The target is an Imm32 family immunity protein from Micromonosporaceae.

Target sequence: MDELRHCRLSVDNGELQLAGPPSALRALSQYLRRPAETWNVAITNGSVSQEVSSGPLLVSLRGVTTLHFSGGRQFLDIVWDALDGVAEQAMTADDRSINRHQHIEYFPGDEYRSPDSVPLVIVADWPE

Starting nanobody, numbered sequentially along its chain: EVQLVESGGGLVQAGGSLRLSCVASGIILGGNLLAWYRQPPGNERDWVATIYRSLLTYADSVKGRFTVSRDNAKNTLYLQMNSLEPEDTATYYCWDFQSEIWGQGTLVTVSS

Here is the predicted structure of the unmutated complex.
């Protein structure tokens, strides 16, 4: 089975979103946590790539629709934990009509995220 | 209703410059994810440059020679092409990720 293709990249009102049902978000988190140096995986409307480095989390785009994460593993945890956390919030919620989400974006004084990052929203939704 | 219209293409000698425009209607370009592509004669469409908010990225083959920019007041995306080479000959397209709309293209021919 290929849960990862249920993840989707989109732009809504200028906001870059990585969205999917809770099971797809958790599958992506498990995939990205693997001990590989770099990899690229296809999703709907784009791809996700990751590169383990030593710096703070950088969220960027490569080409047109490749969402790229780089940084030390302790900083990449920000993305992995957001995927898991949004999925958990959605799975434990009583009301499926409310999408759970979390912003990943740089704020001044942030030691964990690169100021060169683009803002990203992770969304758990229930496709119909 | 959503339309992207490219212009500014033409014939230019190697080493020359051109500026392409992509005017949008039916949408506001704003900070949206926008790209330039090109299709050389008889070949596939290749990515050239991307602009998203303040992020600018370029294909290796054009980096340092091409500049993408946007004028939100005119709802227009630009591609400034300098130091043109014959291999830059192609039909150039603009593309909007959100609407998934392509323009009709503008032909650039670079002669040696």
């Amino acid at each position: 089975m290929d849960e990862l293709r249920h993840c989707r990249l989109s732009v809504d009102n200028g906001e870059l979103q990585l969205a999917g049902p809770p099971s797809a978000l958790r599958a992506l988190s498990q995939y990205l946590r693997r001990p590989a140096e770099t990899w690229n995986v296809a999703i709907t409307n784009g791809s996700v790539s990751q590169e383990v480095s030593s710096g703070p989390l950088l969220v960027s785009l490569r080409g047109v629709t490749t969402l790229h994460f780089s940084g030390g593993r302790q900083f990449l945890d920000i993305v992995w934990d957001a995927l898991d956390g949004v999925a958990e919030q959605a799975m434990t919620a009583d009301d499926r009509s409310i999408n759970r989400h979390q912003h990943i974006e740089y704020f001044p004084g942030d030691e964990y995220r690169s100021p060169d990052s683009v803002p990203l929203v992770i969304v758990a939704d229930w496709p119909e | 209703e959503v339309q992207l219209v490219e212009s500014g293409g033409g014939l230019v000698q190697a080493g020359g410059s051109l500026r392409l425009s992509c005017v949008a209607s039916g949408i506001i370009l704003g900070g949206n994810l926008l790209a330039w592509y090109r299709q050389p004669p008889g070949n596939e469409r290749d990515w050239v440059a991307t602009i998203y908010r303040s992020l600018l990225t370029y294909a290796d083959s054009v980096k340092g020679r091409f500049t993408v920019s946007r004028d939100n007041a005119k709802n227009t995306l630009y591609l400034q092409m300098n130091s043109l080479e014959p291999e830059d000959t192609a039909t150039y397209y603009c593309w909007d990720f959100q609407s998934e709309i392509w323009g009709q293209g503008t032909l650039v021919t670079v002669s040696s």

Every structure and binding outcome here is a computed prediction, not a measurement.

## Mutant 1

How does p.Arg53Ser compare with the starting design in affinity? It is predicted to fall short. Neither version settles into a reliable pose, so contacts cannot explain this CDR2 swap. The start remains the running best.

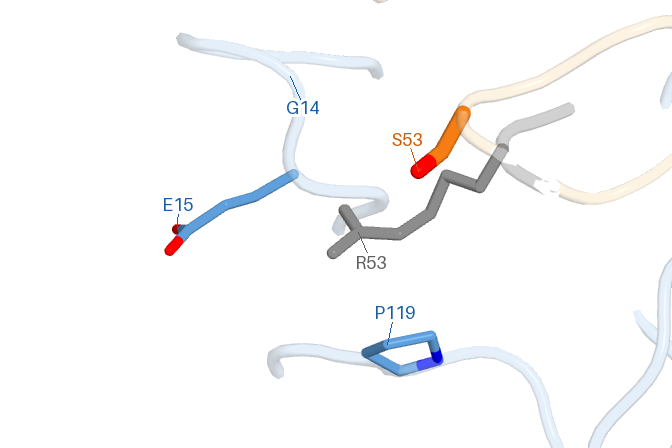
The p.Arg53Ser swap with target Gly14, Glu15 and Pro119, showing the old side chain in gray, the new in orange and the target in blue. Each close-up shows one of several predicted models, with close polar atoms joined by dashes; the text counts only contacts that most of the models share.

## Mutant 2

How would p.Phe97Glu change engagement with the target? It weakens predicted engagement and is dropped. A charge replaces an aromatic ring in CDR3, but both poses are too uncertain to say why that hurts.

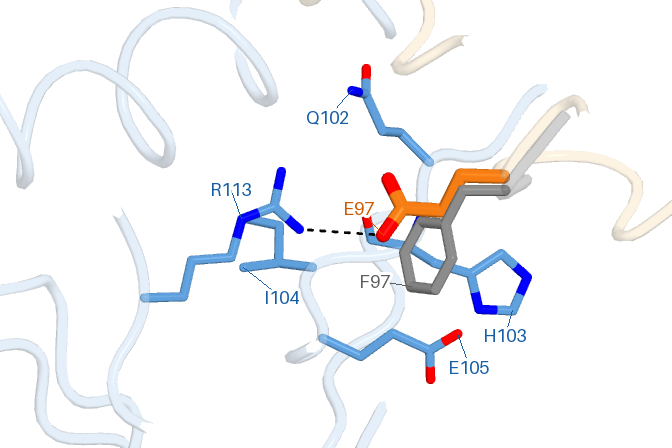
The p.Phe97Glu swap with target Gln102, His103, Ile104, Glu105 and Arg113, the old binder laid onto the new pose.

## Mutant 3

Does p.Thr57Asp outperform the running best? Yes, by prediction, and it is carried forward. A credible pose now appears, with this CDR2 aspartate hydrogen-bonding to the backbone of target Gly63. A carboxylate is a good hydrogen-bond acceptor, and may help anchor the binder at this target loop.

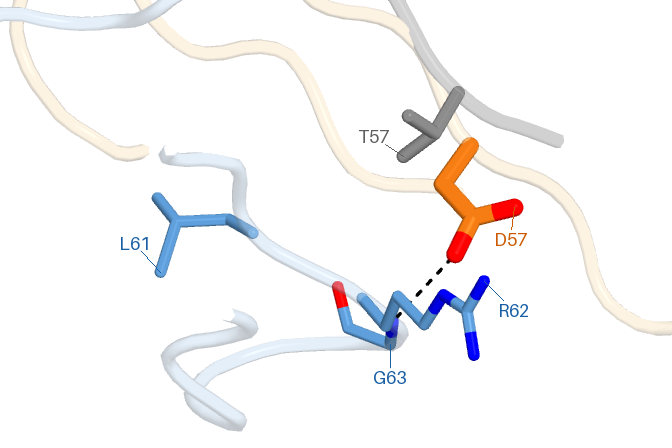
The p.Thr57Asp swap with target Leu61, Arg62 and Gly63.

## Mutant 4

In which direction does p.Phe97Ala push binding? Downward, in the model. The binder's Phe97 rests against target Leu9, Ser10, Val11, Asn45 and Thr65; with alanine, the pose becomes uncertain again. A methyl group probably cannot cover the surface the ring does, and Phe97 stays.

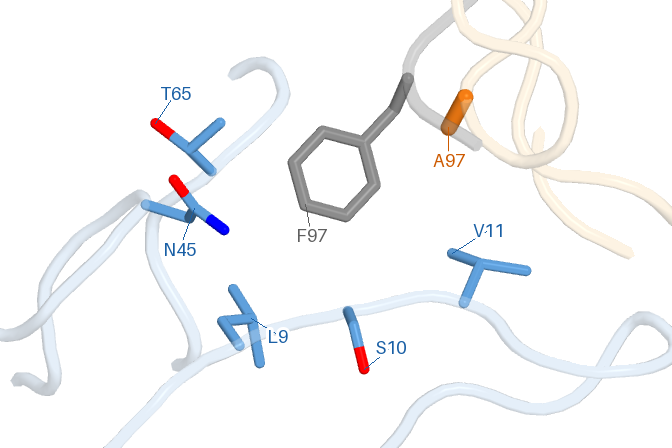
The p.Phe97Ala swap with target Leu9, Ser10, Val11, Asn45 and Thr65.

## Mutant 5

With p.Leu55Asn, would the complex be more or less stable? Much more stable, as modelled, and this becomes the running best. In CDR2, leucine lies against target Ser60, Leu61 and Val118. Asparagine keeps the Leu61 and Val118 contacts and adds a hydrogen bond to the Leu61 backbone. Despite its greasy side chains, this stretch of target strand seems to reward a polar partner.

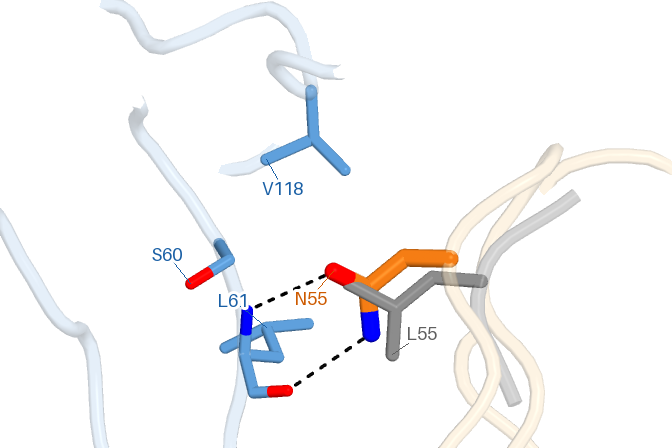
The p.Leu55Asn swap with target Ser60, Leu61 and Val118.

## Mutant 6

How does p.Gly31Pro compare with the running best? Its predicted affinity is a close match, so it is not adopted. The CDR1 glycine only grazes target Val11 and Gly14, while proline sits against Gly14. That extra contact apparently adds little.

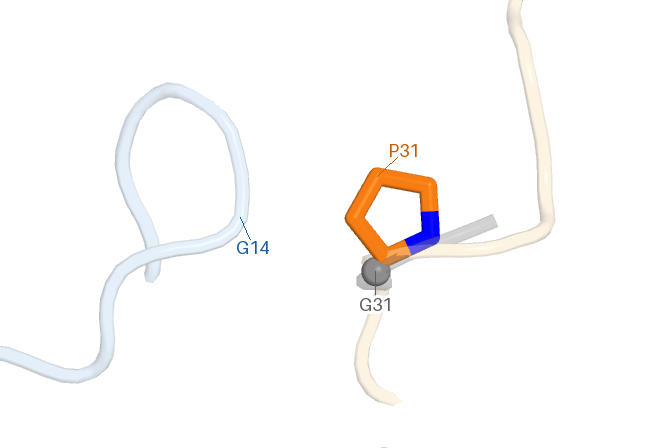
The p.Gly31Pro swap with target Gly14.

## Mutant 7

How would p.Gly31Lys/p.Leu56Ile change engagement? The pair strengthens predicted engagement, and both swaps are kept. Lys31 leans on target Gly14, which glycine only brushed, while CDR2 position 56 makes no lasting contact before or after. Elsewhere, the binder's Gln98 gains a hydrogen bond to the target's Val11 backbone. Proline also reached Gly14, so that contact alone is an unlikely explanation, and neither swap can be credited separately.

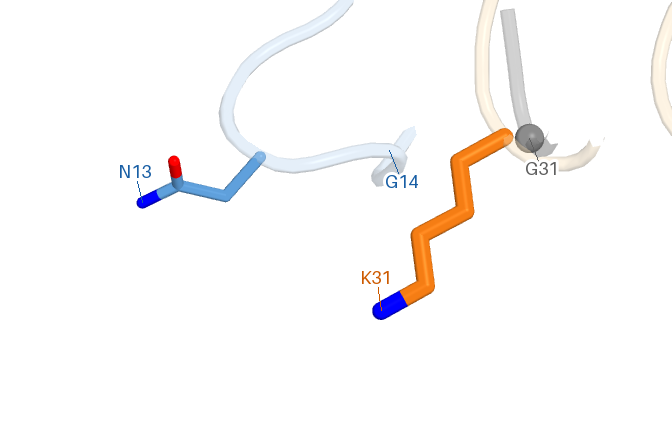
The p.Gly31Lys swap with target Asn13 and Gly14.

## Mutant 8

Does p.Leu29Ile/p.Asn55Ser outperform the running best? No, they are predicted to perform alike, and the running best stands. Neither residue at CDR1 position 29 holds a contact. Ser55 gives up asparagine's packing against target Leu61 and Val118 but preserves the Leu61 backbone hydrogen bond. Although two swaps are involved, this suggests the bond matters more than the packing.

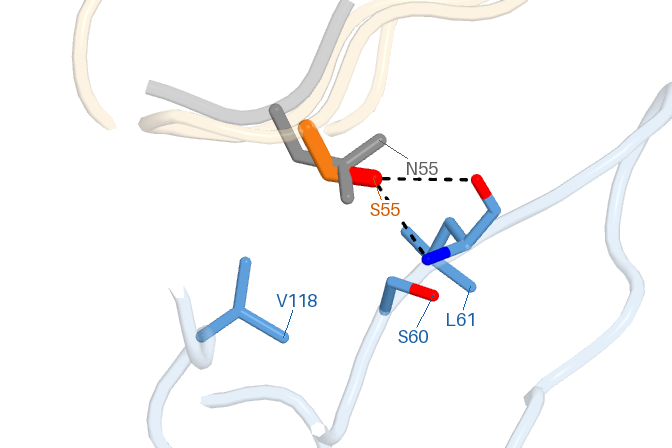
The p.Asn55Ser swap with target Ser60, Leu61 and Val118.

## Mutant 9

Which way does p.Asn55Phe push binding? Sharply downward, by prediction, so Asn55 stays. The ring touches target Leu61 but loses the hydrogen bond and the Val118 contact. The binder's Leu33 also leaves target Leu61, and its Gln98 loses the bond to target Val11, suggesting that the bulky ring disturbs the wider fit.

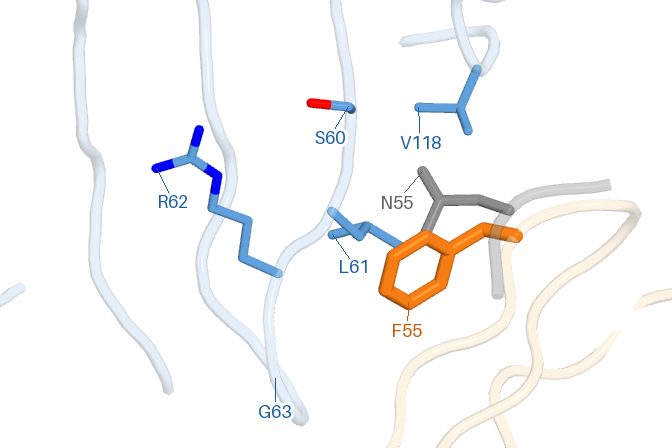
The p.Asn55Phe swap with target Ser60, Leu61, Arg62, Gly63 and Val118.

## Mutant 10

Would p.Asn32Ser/p.Tyr52Phe make the complex more or less stable? More stable in the model, and both swaps join the running best. In CDR1, Asn32 skims target Val11, whereas serine has no steady contact. In CDR2, Tyr52 hydrogen-bonds to the target's Gly14 and Leu16 backbones. Phenylalanine gives up those bonds and the packing on Leu16, but keeps Val11, Leu61 and Val118 and now packs against Gly14 and Glu15.

The binder's Lys31 also gains packing and a hydrogen bond with target Asn13. Removing the hydroxyl may let the ring settle differently, though the gain belongs to the pair.

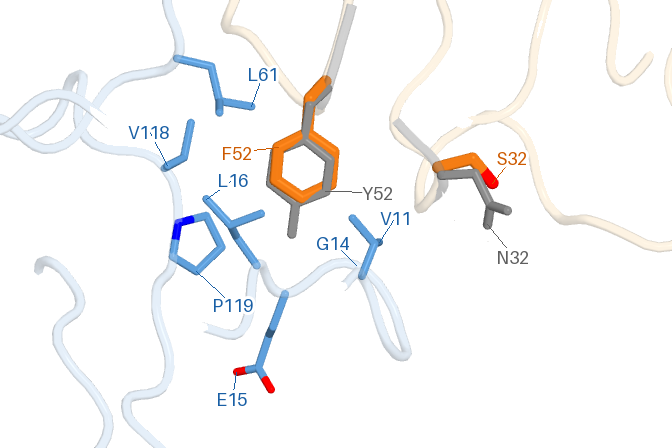
The p.Asn32Ser/p.Tyr52Phe swaps with target Val11, Gly14, Glu15, Leu16, Leu61, Val118 and Pro119.

## Mutant 11

How does p.Asn55Leu compare with the running best? It falls far short in predicted affinity and is discarded. The restored leucine meets target Ser60, Leu61 and Val118, but its side chain cannot hydrogen-bond. The binder's Phe52 also loses target Glu15 and Val118. With the two residues similar in size, polarity looks like the deciding difference.

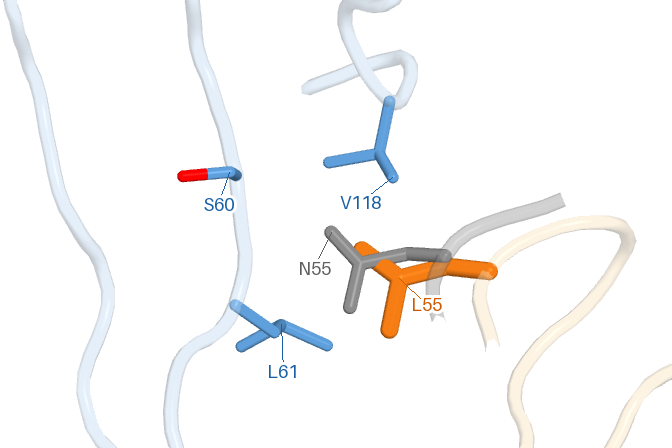
The p.Asn55Leu swap with target Ser60, Leu61 and Val118.

## Mutant 12

What would p.Asn55Met do to engagement? It weakens predicted engagement and is set aside. Methionine touches target Leu61 and Val118, as asparagine does, but lacks the backbone bond, and the binder's Phe52 slips off target Glu15. Flexible packing seems no substitute for the polar link.

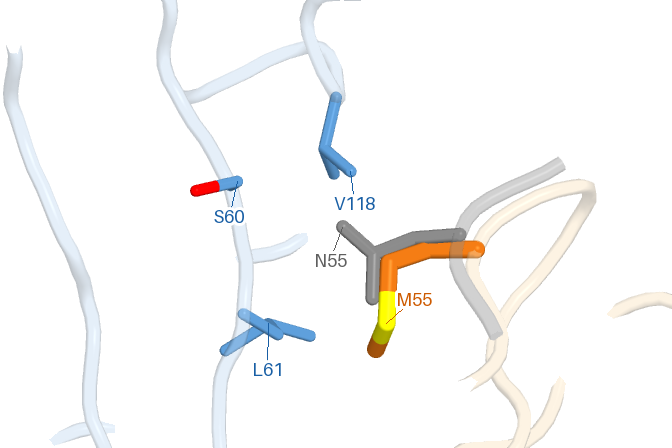
The p.Asn55Met swap with target Ser60, Leu61 and Val118.

## Mutant 13

Does p.Phe52Ile/p.Phe97His outperform the running best? No, it is predicted to underperform, so both phenylalanines stay. Ile52 retains target Leu61 and Val118 and picks up Leu16, but loses Val11, Gly14 and Glu15. His97 keeps Val11 while losing Leu9, Ser10 and Thr65.

Other contacts shift too: the binder's Thr50 gains packing on target Gly63, for example, while its Lys31 loses the bond to target Asn13. Smaller side chains probably cover these surfaces less well, but the blame cannot be divided.

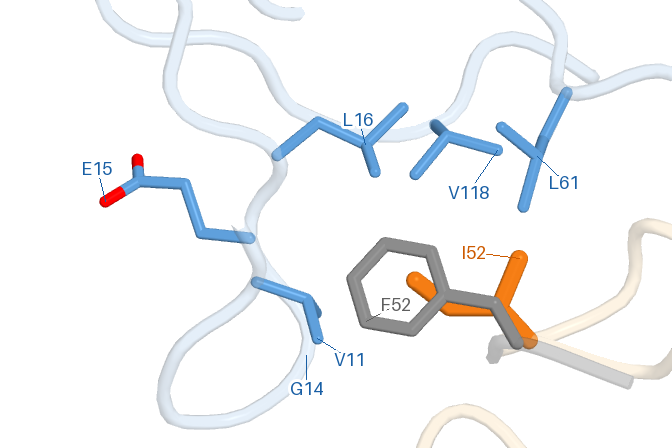
The p.Phe52Ile swap with target Val11, Gly14, Glu15, Leu16, Leu61 and Val118.

## Mutant 14

In which direction does p.Gln98Leu move binding? Downward, as computed, and glutamine is retained. This CDR3 residue hydrogen-bonds to the target's Val11 backbone, whereas leucine merely brushes Ser10 and Val11. Here too, a target strand appears to favor a polar partner.

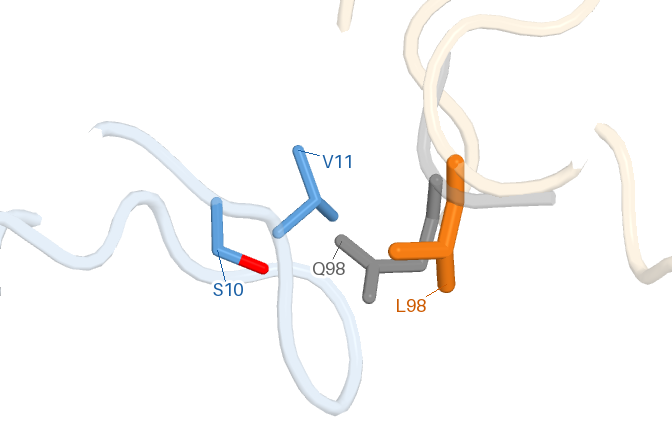
The p.Gln98Leu swap with target Ser10 and Val11.

## Mutant 15

With p.Leu33Tyr/p.Phe97Val, would the complex be more or less stable? Much less stable, by prediction, and neither swap is kept. In CDR1, Leu33 contacts target Val11 and Leu61; tyrosine adds Leu16, Val64 and Thr65, plus a hydrogen bond to the Val64 backbone. Val97, however, keeps only Thr65 of the ring's partners.

The binder's Lys31, Phe52 and Arg53 also lose packing against target Asn13, Glu15 and Pro119, respectively. Losing the ring at 97 is a plausible cause, given the alanine result, but tyrosine may also crowd the interface.

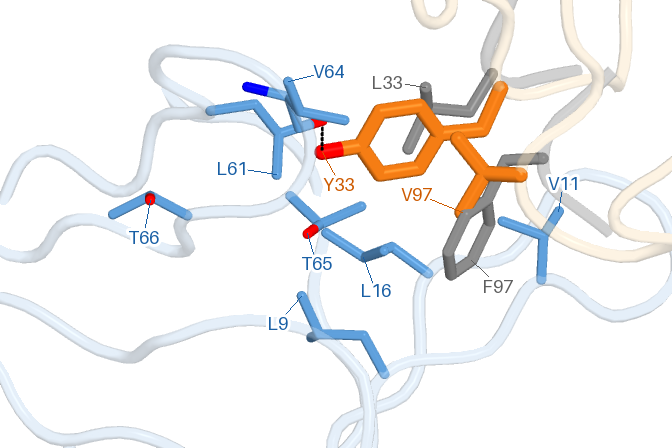
The p.Leu33Tyr/p.Phe97Val swaps with target Leu9, Val11, Leu16, Leu61, Val64, Thr65 and Thr66.

## Mutant 16

How does p.Asn55Ala compare with the running best? Its predicted affinity is lower, so it is passed over. Alanine loses the bond to target Leu61 and scarcely reaches Val118, while the binder's Leu33, Phe52 and Arg53 shed contacts as well. Smallness alone seems insufficient: serine's hydroxyl could make the bond that alanine lacks.

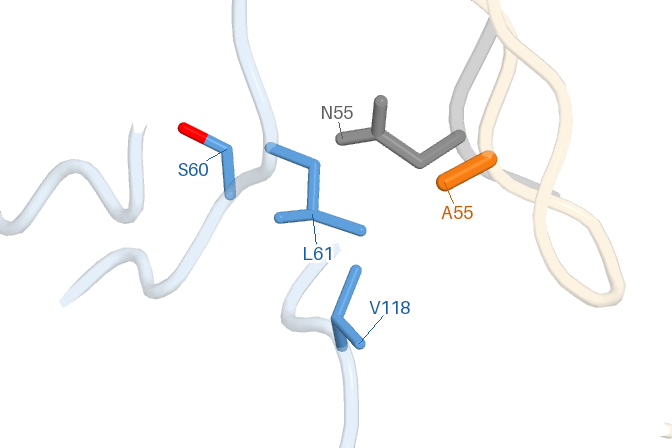
The p.Asn55Ala swap with target Ser60, Leu61 and Val118.

## Mutant 17

How would p.Arg53Thr change engagement? It leaves predicted engagement about the same, and arginine stays. Arg53 hydrogen-bonds to the target's Gly14 backbone and rests on Pro119; threonine only grazes Gly14, Val118 and Pro119. Those arginine contacts seem dispensable here, although serine fared worse in the starting design, whose pose was uncertain.

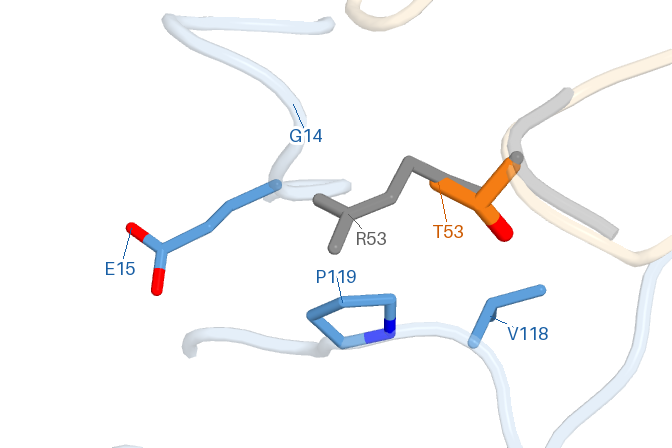
The p.Arg53Thr swap with target Gly14, Glu15, Val118 and Pro119.

## What the target wants

The overall best is mutant 10, carrying p.Gly31Lys/p.Asn32Ser/p.Tyr52Phe/p.Leu55Asn/p.Leu56Ile/p.Thr57Asp. It has a confidently modelled interface and is predicted to bind far better than the start.

Final sequence: EVQLVESGGGLVQAGGSLRLSCVASGIILGKSLLAWYRQPPGNERDWVATIFRSNIDYADSVKGRFTVSRDNAKNTLYLQMNSLEPEDTATYYCWDFQSEIWGQGTLVTVSS

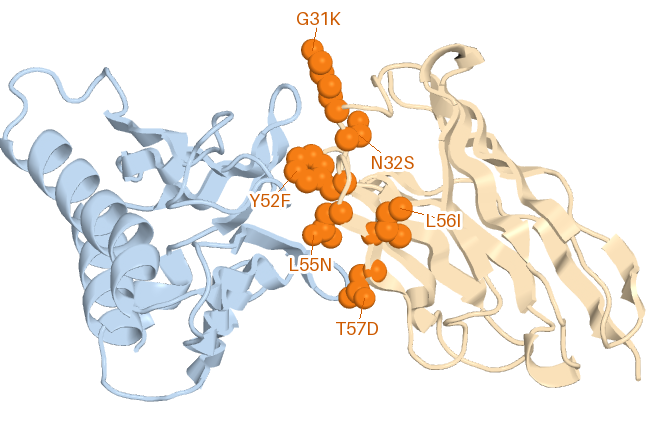
The whole final complex, with the target pale blue, the binder pale orange and side chains that differ from the start as orange spheres.

The predictions favor polar side chains that reach the target's backbone. The clearest case is binder position 55, where asparagine bonds to target Leu61 and serine looks tolerable. Binder Asp57 does likewise with target Gly63, as does binder Gln98 with target Val11.

They also favor broad aromatic packing: binder Phe97 across target Leu9, Ser10, Val11 and Thr65, and, on evidence from paired swaps, binder Phe52 among target Val11, Gly14, Glu15, Leu61 and Val118. Around these, the binder's Lys31 meets target Asn13 and Gly14, and its Leu33 meets Val11 and Leu61. Untested binder residues complete the interface, with Tyr37, Trp47 and Trp95 against target Val64 and Thr50 bonded to the Gly63 backbone.

The predictions argue against nonpolar side chains at binder position 55, leucine at 98, and giving up the phenylalanine at 97. Extra contact at a single position is no guarantee of better predicted binding, especially when neighboring residues lose theirs.